Engineer: The target is the protein component of ribonuclease P from Prevotellaceae: MSEQKTFTLPKQERLCSRTLIEQLFLGHSQHKKEWPVRVVYQVVKRKDEDDAQAEVLMSVSKRYFKRAVKRNLVKRQLRESYRLHKAILTDVLALHPDTKILIAFIWLSGQTYDSVKVEKAVKAALEKIVDSLEQ
The starting binder is a nanobody, numbered sequentially rather than by an antibody scheme: QVQLVESGGGLVQAGDSLRLSCAASGLTSDIYTMGWFRQAPGREREFVASILLDLDFTYGTDSVKGRFAISRDNAKNTMYLQMNSLKPEDTAVYYCAASSGYGLRSGYDYWGQGTQVTVSS

The two are predicted to dock like this:
């Protein structure tokens, strides 16, 4: 059997459920800003051990970039940055096995940036989420 | 300053369609949500539908699902509410609203003056 990539962002960690997206934006959600990224997030009940600890979406609006090539570049930077740093968040969530977090990463800029800048913003945003959870 | 102006209201018969428009001006990058509310005589203002501008995600209350559709023309800064299969209970003043938050149903800070929709049987 082929070796499964352990550092990818599995499908179950991708927030695509319309119901869960509604829940993220219907209830009391928190948000933090780390330019050029904003995160909107909410803790919800985790269904069972097969459910993910976190589900994320990456939003890059057509109002910032008309060309899909630029939007896809930024989405890839956001996903890679999250994948590299998600342990910051999931280590804390392991202490609360009946909870899950929903996170939307929202791009705020009409420009692209190098991957180091995007990674720093995502990491800092995750650290702010963790700080808010540990209160 | 954010200003919202509704248009497209009127008198129609049950089963008809009507499209409301909301012309928005002064929208800052901090406006993340726009929506439609309605208020019938003697009743409280109620949520109808909303859109998250950055996600193009739309949401509508159960009583209008399948009949009403919210949309937006980003080039014109105009939001629409397409209302199909209208019923007398849809009679209300319809308000356009905008928010600097991400809430779909609540937290709206800016309001238009409203447009009357009357549906006769």
């Amino acid at each position: 059997m082929s070796e499964q990539k352990t550092f990818t962002l599995p499908k179950q960690e991708r927030l695509c459920s319309r119901t869960l997206i509604e829940q993220l934006f219907l209830g009391h959600s928190q948000h933090k800003k780390e330019w050029p990224v904003r995160v909107v997030y909410q803790v919800v009940k985790r269904k069972d051990e097969d459910d993910a600890q976190a589900e994320v979406l990456m939003s890059v609006s057509k109002r910032y970039f008309k060309r899909a090539v630029k939007r896809n570049l930024v989405k890839r930077q956001l996903r890679e940055s999250y994948r590299l740093h998600k342990a910051i968040l999931t280590d804390v969530l392991a202490l609360h096995p009946d909870t899950k977090i929903l996170i939307a990463f929202i791009w705020l800029s009409g420009q692209t940036y190098d991957s180091v800048k995007v990674e720093k913003a995502v990491k800092a945003a995750l650290e702010k989420i963790v700080d808010s959870l540990e209160q | 300053q954010v200003q919202l102006v509704e248009s497209g209201g009127g008198l129609v018969q049950a089963g008809d369609s009507l499209r409301l428009s909301c012309a928005a001006s002064g929208l800052t990058s901090d406006i993340y949500t726009m929506g439609w509310f309605r208020q019938a005589p003697g009743r409280e203002r109620e949520f109808v539908a909303s859109i998250l501008l950055d996600l193009d995600f739309t949401y509508g209350t159960d009583s209008v699902k399948g009949r009403f559709a919210i949309s937006r023309d980003n080039a014109k800064n105009t939001m629409y509410l397409q209302m199909n299969s209208l019923k007398p209970e849809d009679t209300a003043v319809y308000y356009c609203a905008a928010s600097s938050g991400y809430g779909l149903r609540s937290g709206y800070d800016y309001w238009g003056q409203g447009t009357q929709v009357t549906v006769s049987s």
Where is the site?

Analyst: It spans the target's helix from R18 to F25, strands bearing R38, S59 and I106, and the loop from S61 to Y64. Every structure and binding outcome here is computed, not measured.

Engineer: What does L55->E do? This CDR2 leucine rests against target F25 and L57.

Analyst: Predicted affinity decreases sharply, and the nanobody has no reliable placement. Burying a charge among hydrophobic side chains is probably costly.

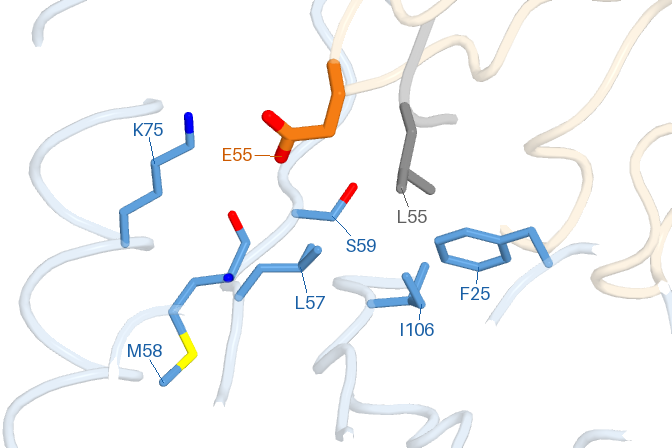
L55->E near target F25, L57 and I106, with the old side chain gray, the new one orange and target residues blue. Throughout, dashed lines are the polar contacts of just the one model drawn; the text goes by what most predictions agree on, which may be fewer bonds.

Engineer: And L104->V in CDR3? The leucine contacts target F25 and L26, with a backbone-to-backbone hydrogen bond to F25.

Analyst: A large predicted loss, leaving the binding mode uncertain. Valine is hydrophobic too, but shorter and branched near the backbone, so shape may matter here.

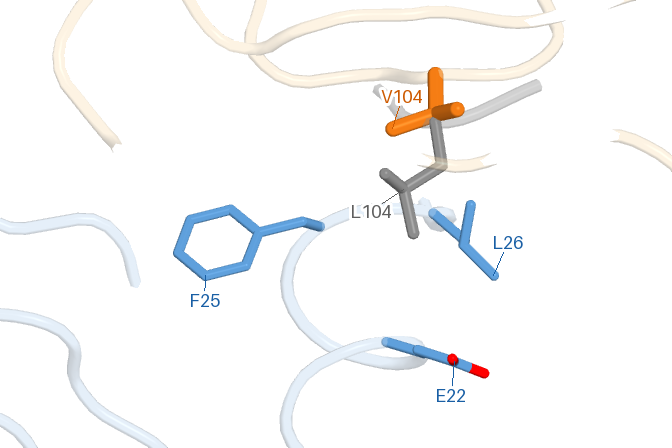
L104->V beside target E22, F25 and L26.

Engineer: Take L55->D with F57->Q. Binder L55 touches target F25 and L57, while binder F57 lies along target R18, I21 and E22.

Analyst: The modelled interaction gets much weaker, with no dependable pose. Both changes make CDR2 more polar, likely sacrificing hydrophobic contact, though their shares can't be separated.

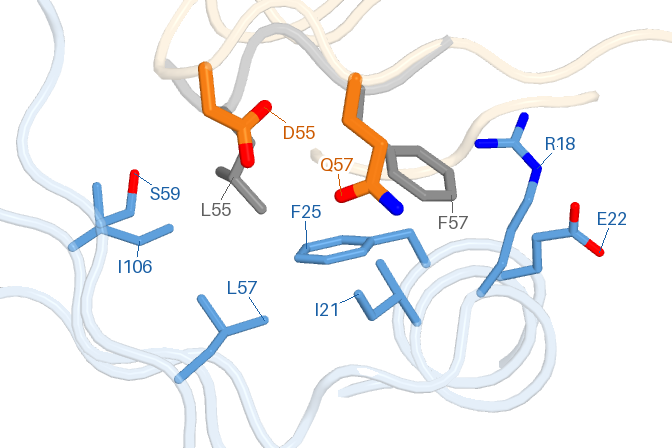
L55->D and F57->Q overlaid on the earlier pose, near target R18, I21 and F25.

Engineer: What about L53->W, F57->G and Y102->W? L53 grazes target S61 and R63, F57 lines the helix, and CDR3's Y102 meets target F25, R38, V40 and I106.

Analyst: This candidate badly underperforms in silico and finds no convincing position. Glycine removes a ring and the tryptophans may crowd their neighbours; any could be responsible.

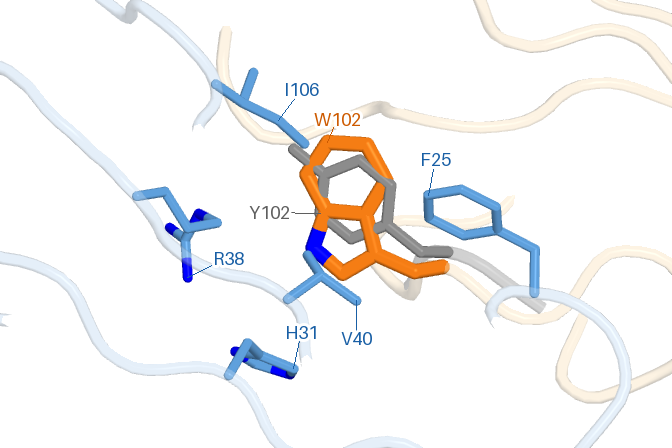
Y102->W overlaid on the earlier pose, among target F25, R38, V40 and I106.

Engineer: Consider Y32->E, L52->E and L104->Y. CDR1's Y32 leans on and hydrogen-bonds to target R38, L52 touches target F25, and L104 touches target F25 and L26.

Analyst: Predicted affinity decreases steeply, and the complex is unresolved. Charge or extra bulk beside target F25 is a plausible cause, but neither is isolated.

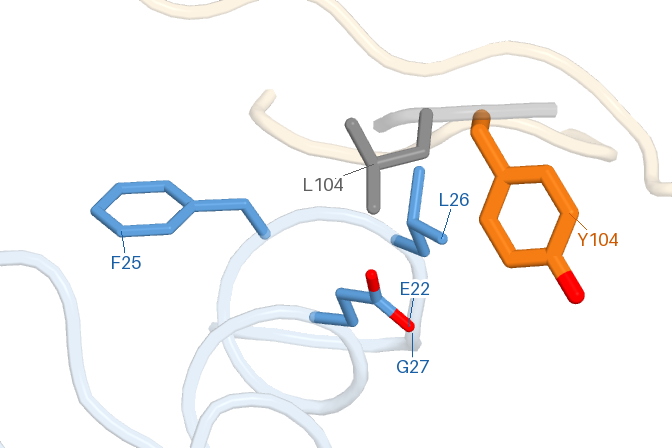
L104->Y near target F25, L26 and G27.

Engineer: And I31->A with Y32->S? I31 only brushes target R63, while Y32 has that bond to target R38.

Analyst: A predicted gain, making this the best design so far. Both new residues make only faint contact. However, binder Y102 now hydrogen-bonds to target R38, binder D54 bonds to target Y64, and framework N74 meets target R63. A trimmer CDR1 may let the other loops settle closer.

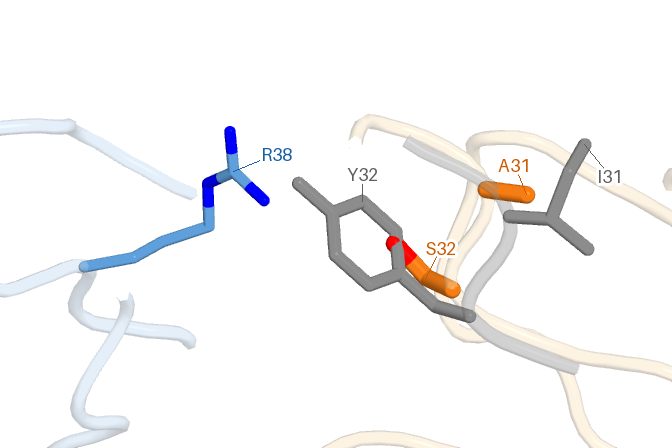
Y32->S and I31->A, shown with target R38.

Engineer: Building on that, what does G103->R do? This CDR3 glycine hardly reaches target F25.

Analyst: The modelled interaction gets stronger, and the change is kept. The arginine hydrogen-bonds to target H28, and binder D54 nestles against target Y64. The long side chain probably reaches a partner that glycine cannot.

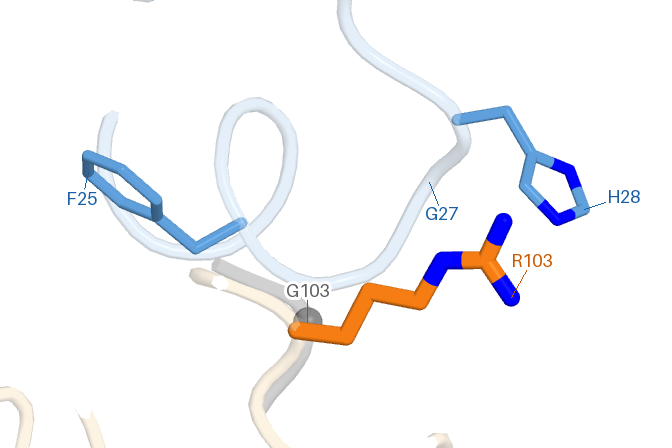
G103->R near target F25, G27 and H28.

Engineer: How about Y102->F? The tyrosine sits among target F25, R38, V40 and I106.

Analyst: It underperforms the best design so far in silico. The ring keeps those neighbours, but binder L53, L55 and D56 lose contact with target R63, S59 and S61, respectively. The local contacts don't explain why.

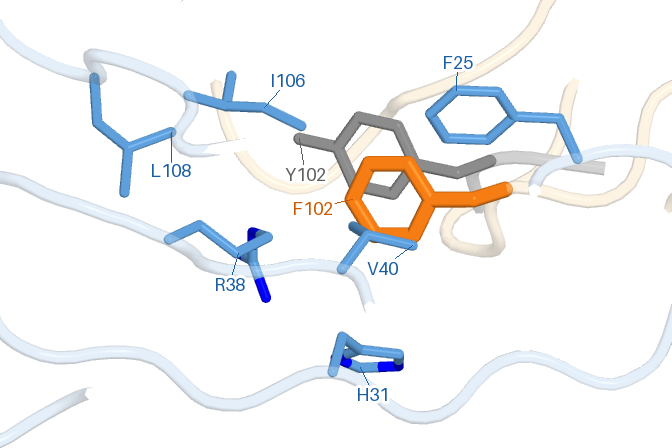
Y102->F among target F25, R38, V40 and I106.

Engineer: Take S29->W, D54->Y and L55->F. S29's backbone bonds to target R63. D54 forms a salt bridge with R63, hydrogen-bonds to target S59 and Y64, and touches target I106. L55 now contacts target F25, S59 and I106.

Analyst: The predicted loss is large. W29 meets target R63, F55 keeps its neighbours, and Y54 bonds to the target backbone at S59, S61 and W107. Yet the salt bridge disappears, as do backbone bonds from binder A31 and L53. The added bulk may disturb this polar network.

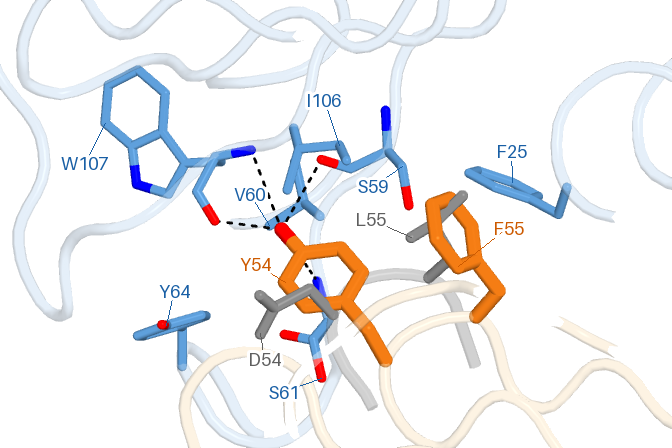
D54->Y and L55->F near target F25, S59, S61 and W107.

Engineer: What about D54->E alone, at that same link to target S59, R63 and Y64?

Analyst: Predicted affinity decreases. Glutamate retains the salt bridge and hydrogen bonds, and binder D30 pairs with target R38. But binder A31 and L53 lose contacts with target R63, and binder D56 loses its bond to target S61. The extra length probably nudges the target loop away.

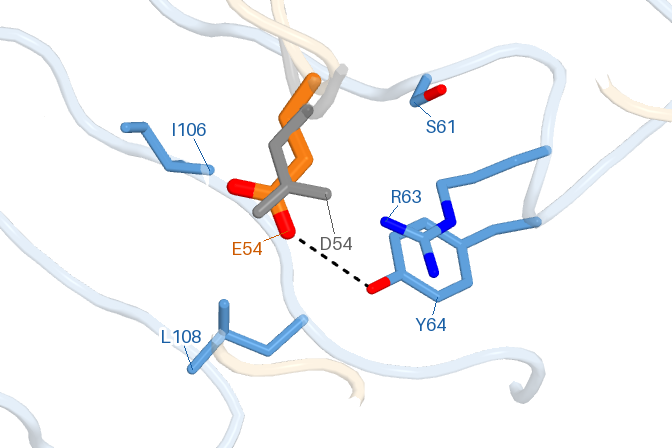
D54->E near target S61, R63 and Y64.

Engineer: And L52->M, where the leucine rests on target F25?

Analyst: The modelled interaction gets far weaker. Methionine still touches F25, but binder D56 lets go of target S61 and K62. Leucine's branched shape may help hold CDR2 in place.

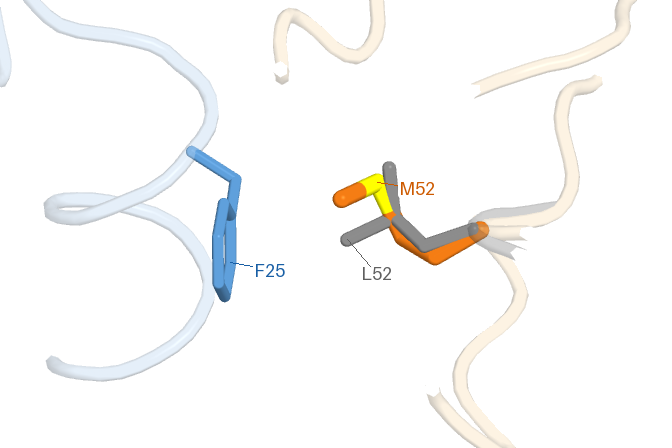
L52->M beside target F25.

Engineer: Consider L52->P with L55->Q. Both leucines touch target F25, and L55 also meets target S59 and I106.

Analyst: A heavy predicted loss, without a trustworthy pose. Proline could distort CDR2, and glutamine brings polarity to a largely hydrophobic patch.

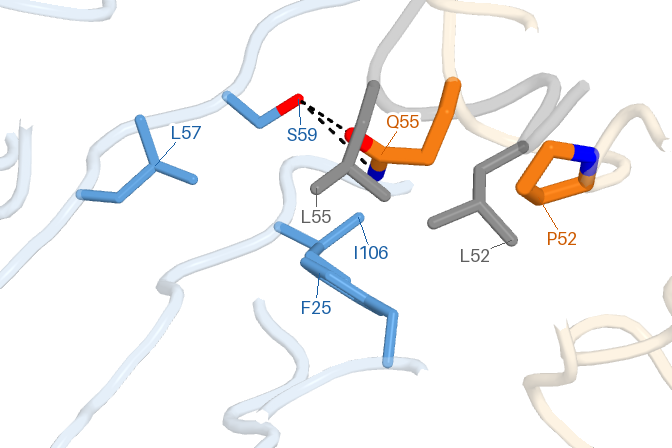
L55->Q and L52->P near target F25, S59 and I106.

Engineer: How do D56->E and L104->W fare? D56 hydrogen-bonds to target S61 and the K62 backbone, while L104 lies against target F25 and L26.

Analyst: They strongly underperform in silico, and placement becomes uncertain. Both replacements are larger, so either may overfill a close fit.

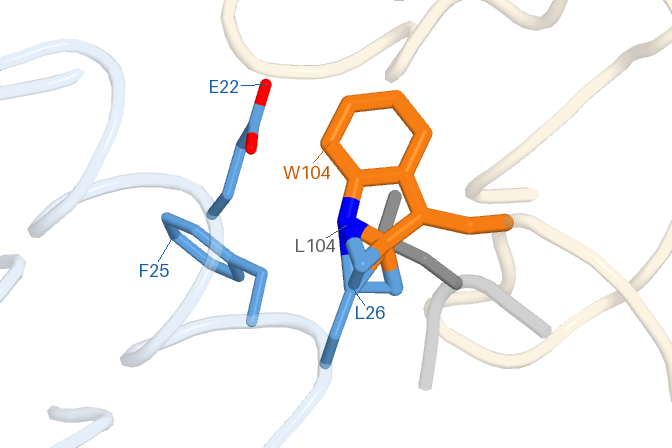
L104->W beside target E22, F25 and L26.

Engineer: What about L55->P alone, at the contact with target F25, S59 and I106?

Analyst: Predicted affinity decreases greatly, and no clear binding mode emerges. Proline has less reach and constrains the backbone, so being nonpolar is apparently not enough.

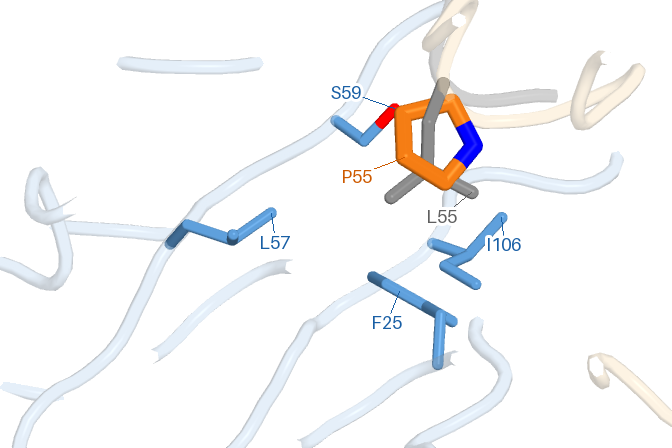
L55->P near target F25, L57, S59 and I106.

Engineer: Take S32->H, Y102->F and S106->T. S32 skims target R63, Y102 contacts target F25, R38, V40 and I106, and CDR3's S106 has no consistent partner.

Analyst: Together they give a predicted gain and become the best design so far. H32 lightly touches target R63 and L108, F102 trades target V40 for H31, and T106 still has no steady partner. Binder D54 adds target L108, and binder L104 adds target E22. Since Y102->F alone was a predicted loss, its effect seems to depend on context, and no single change earns the credit.

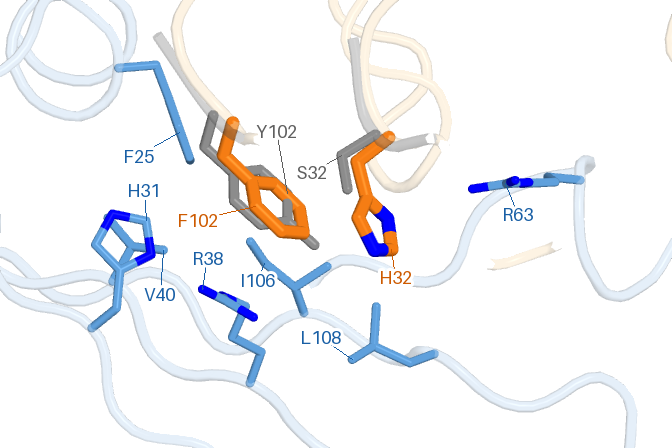
Y102->F and S32->H near target F25, H31, R38 and L108.

Engineer: And Y59->T in CDR2? The tyrosine lies against target E22 and L26.

Analyst: Predicted affinity is essentially unchanged, so tyrosine stays. Threonine hydrogen-bonds to target E22 and binder R105 forms a salt bridge with it, while binder positions 59 and 104 lose target L26. Polar gains may offset the lost hydrophobic contact.

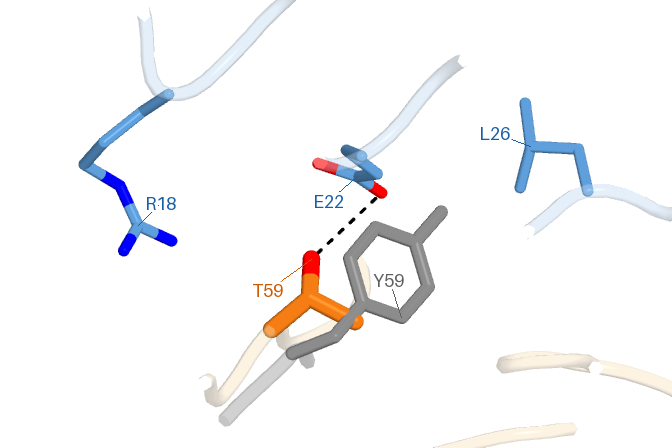
Y59->T near target R18, E22 and L26.

Engineer: What about D54->V, D56->E and L104->A? The aspartates bond to the target stretch from S59 to Y64, and L104 contacts target E22, F25 and L26.

Analyst: The modelled interaction gets much weaker, with no credible pose. Valine cannot form the salt bridge, glutamate is longer, and alanine offers little surface, so all could contribute.

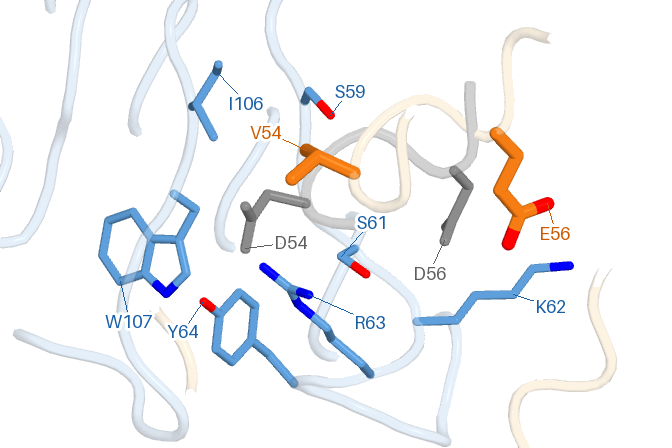
D54->V and D56->E near target S61, K62, R63 and Y64.

Engineer: Which design is best overall?

Analyst: The one carrying I31->A, Y32->H, Y102->F, G103->R and S106->T. It far outperforms the start in silico, with a confidently modelled interface, although binder R103's bond to target H28 is not among its contacts. Its sequence is: QVQLVESGGGLVQAGDSLRLSCAASGLTSDAHTMGWFRQAPGREREFVASILLDLDFTYGTDSVKGRFAISRDNAKNTMYLQMNSLKPEDTAVYYCAASSGFRLRTGYDYWGQGTQVTVSS

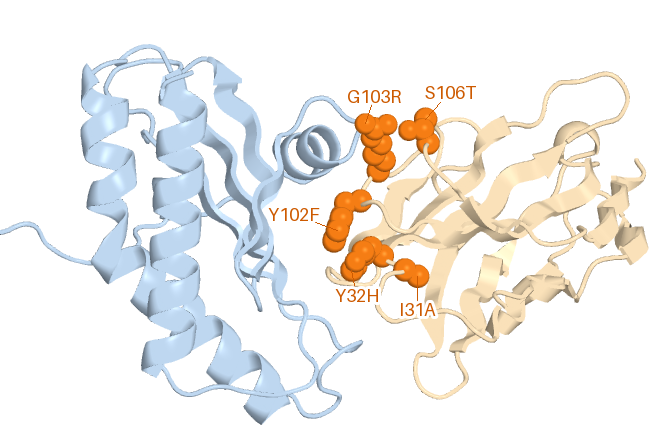
The final complex, with the target pale blue, the binder pale orange and side chains differing from the start as orange spheres.

Engineer: What does this target want from a binder?

Analyst: The predictions favor leucines at binder positions 52, 55 and 104 around target F25, with an aromatic ring at 102 whose preferred form depends on context. Binder F57 covers the target helix, though it was never changed alone. The target's S59 to Y64 stretch suits short acidic side chains: binder D54 pairs with target R63 and, on less direct evidence, binder D56 bonds to target S61 and K62.

The predicted gains come from the edges, through changes involving CDR1 and arginine at binder 103, and binder 59 accepts tyrosine or threonine. The predictions argue against lengthening D54 or putting charge, proline or even similar hydrophobic substitutes in place of the three leucines.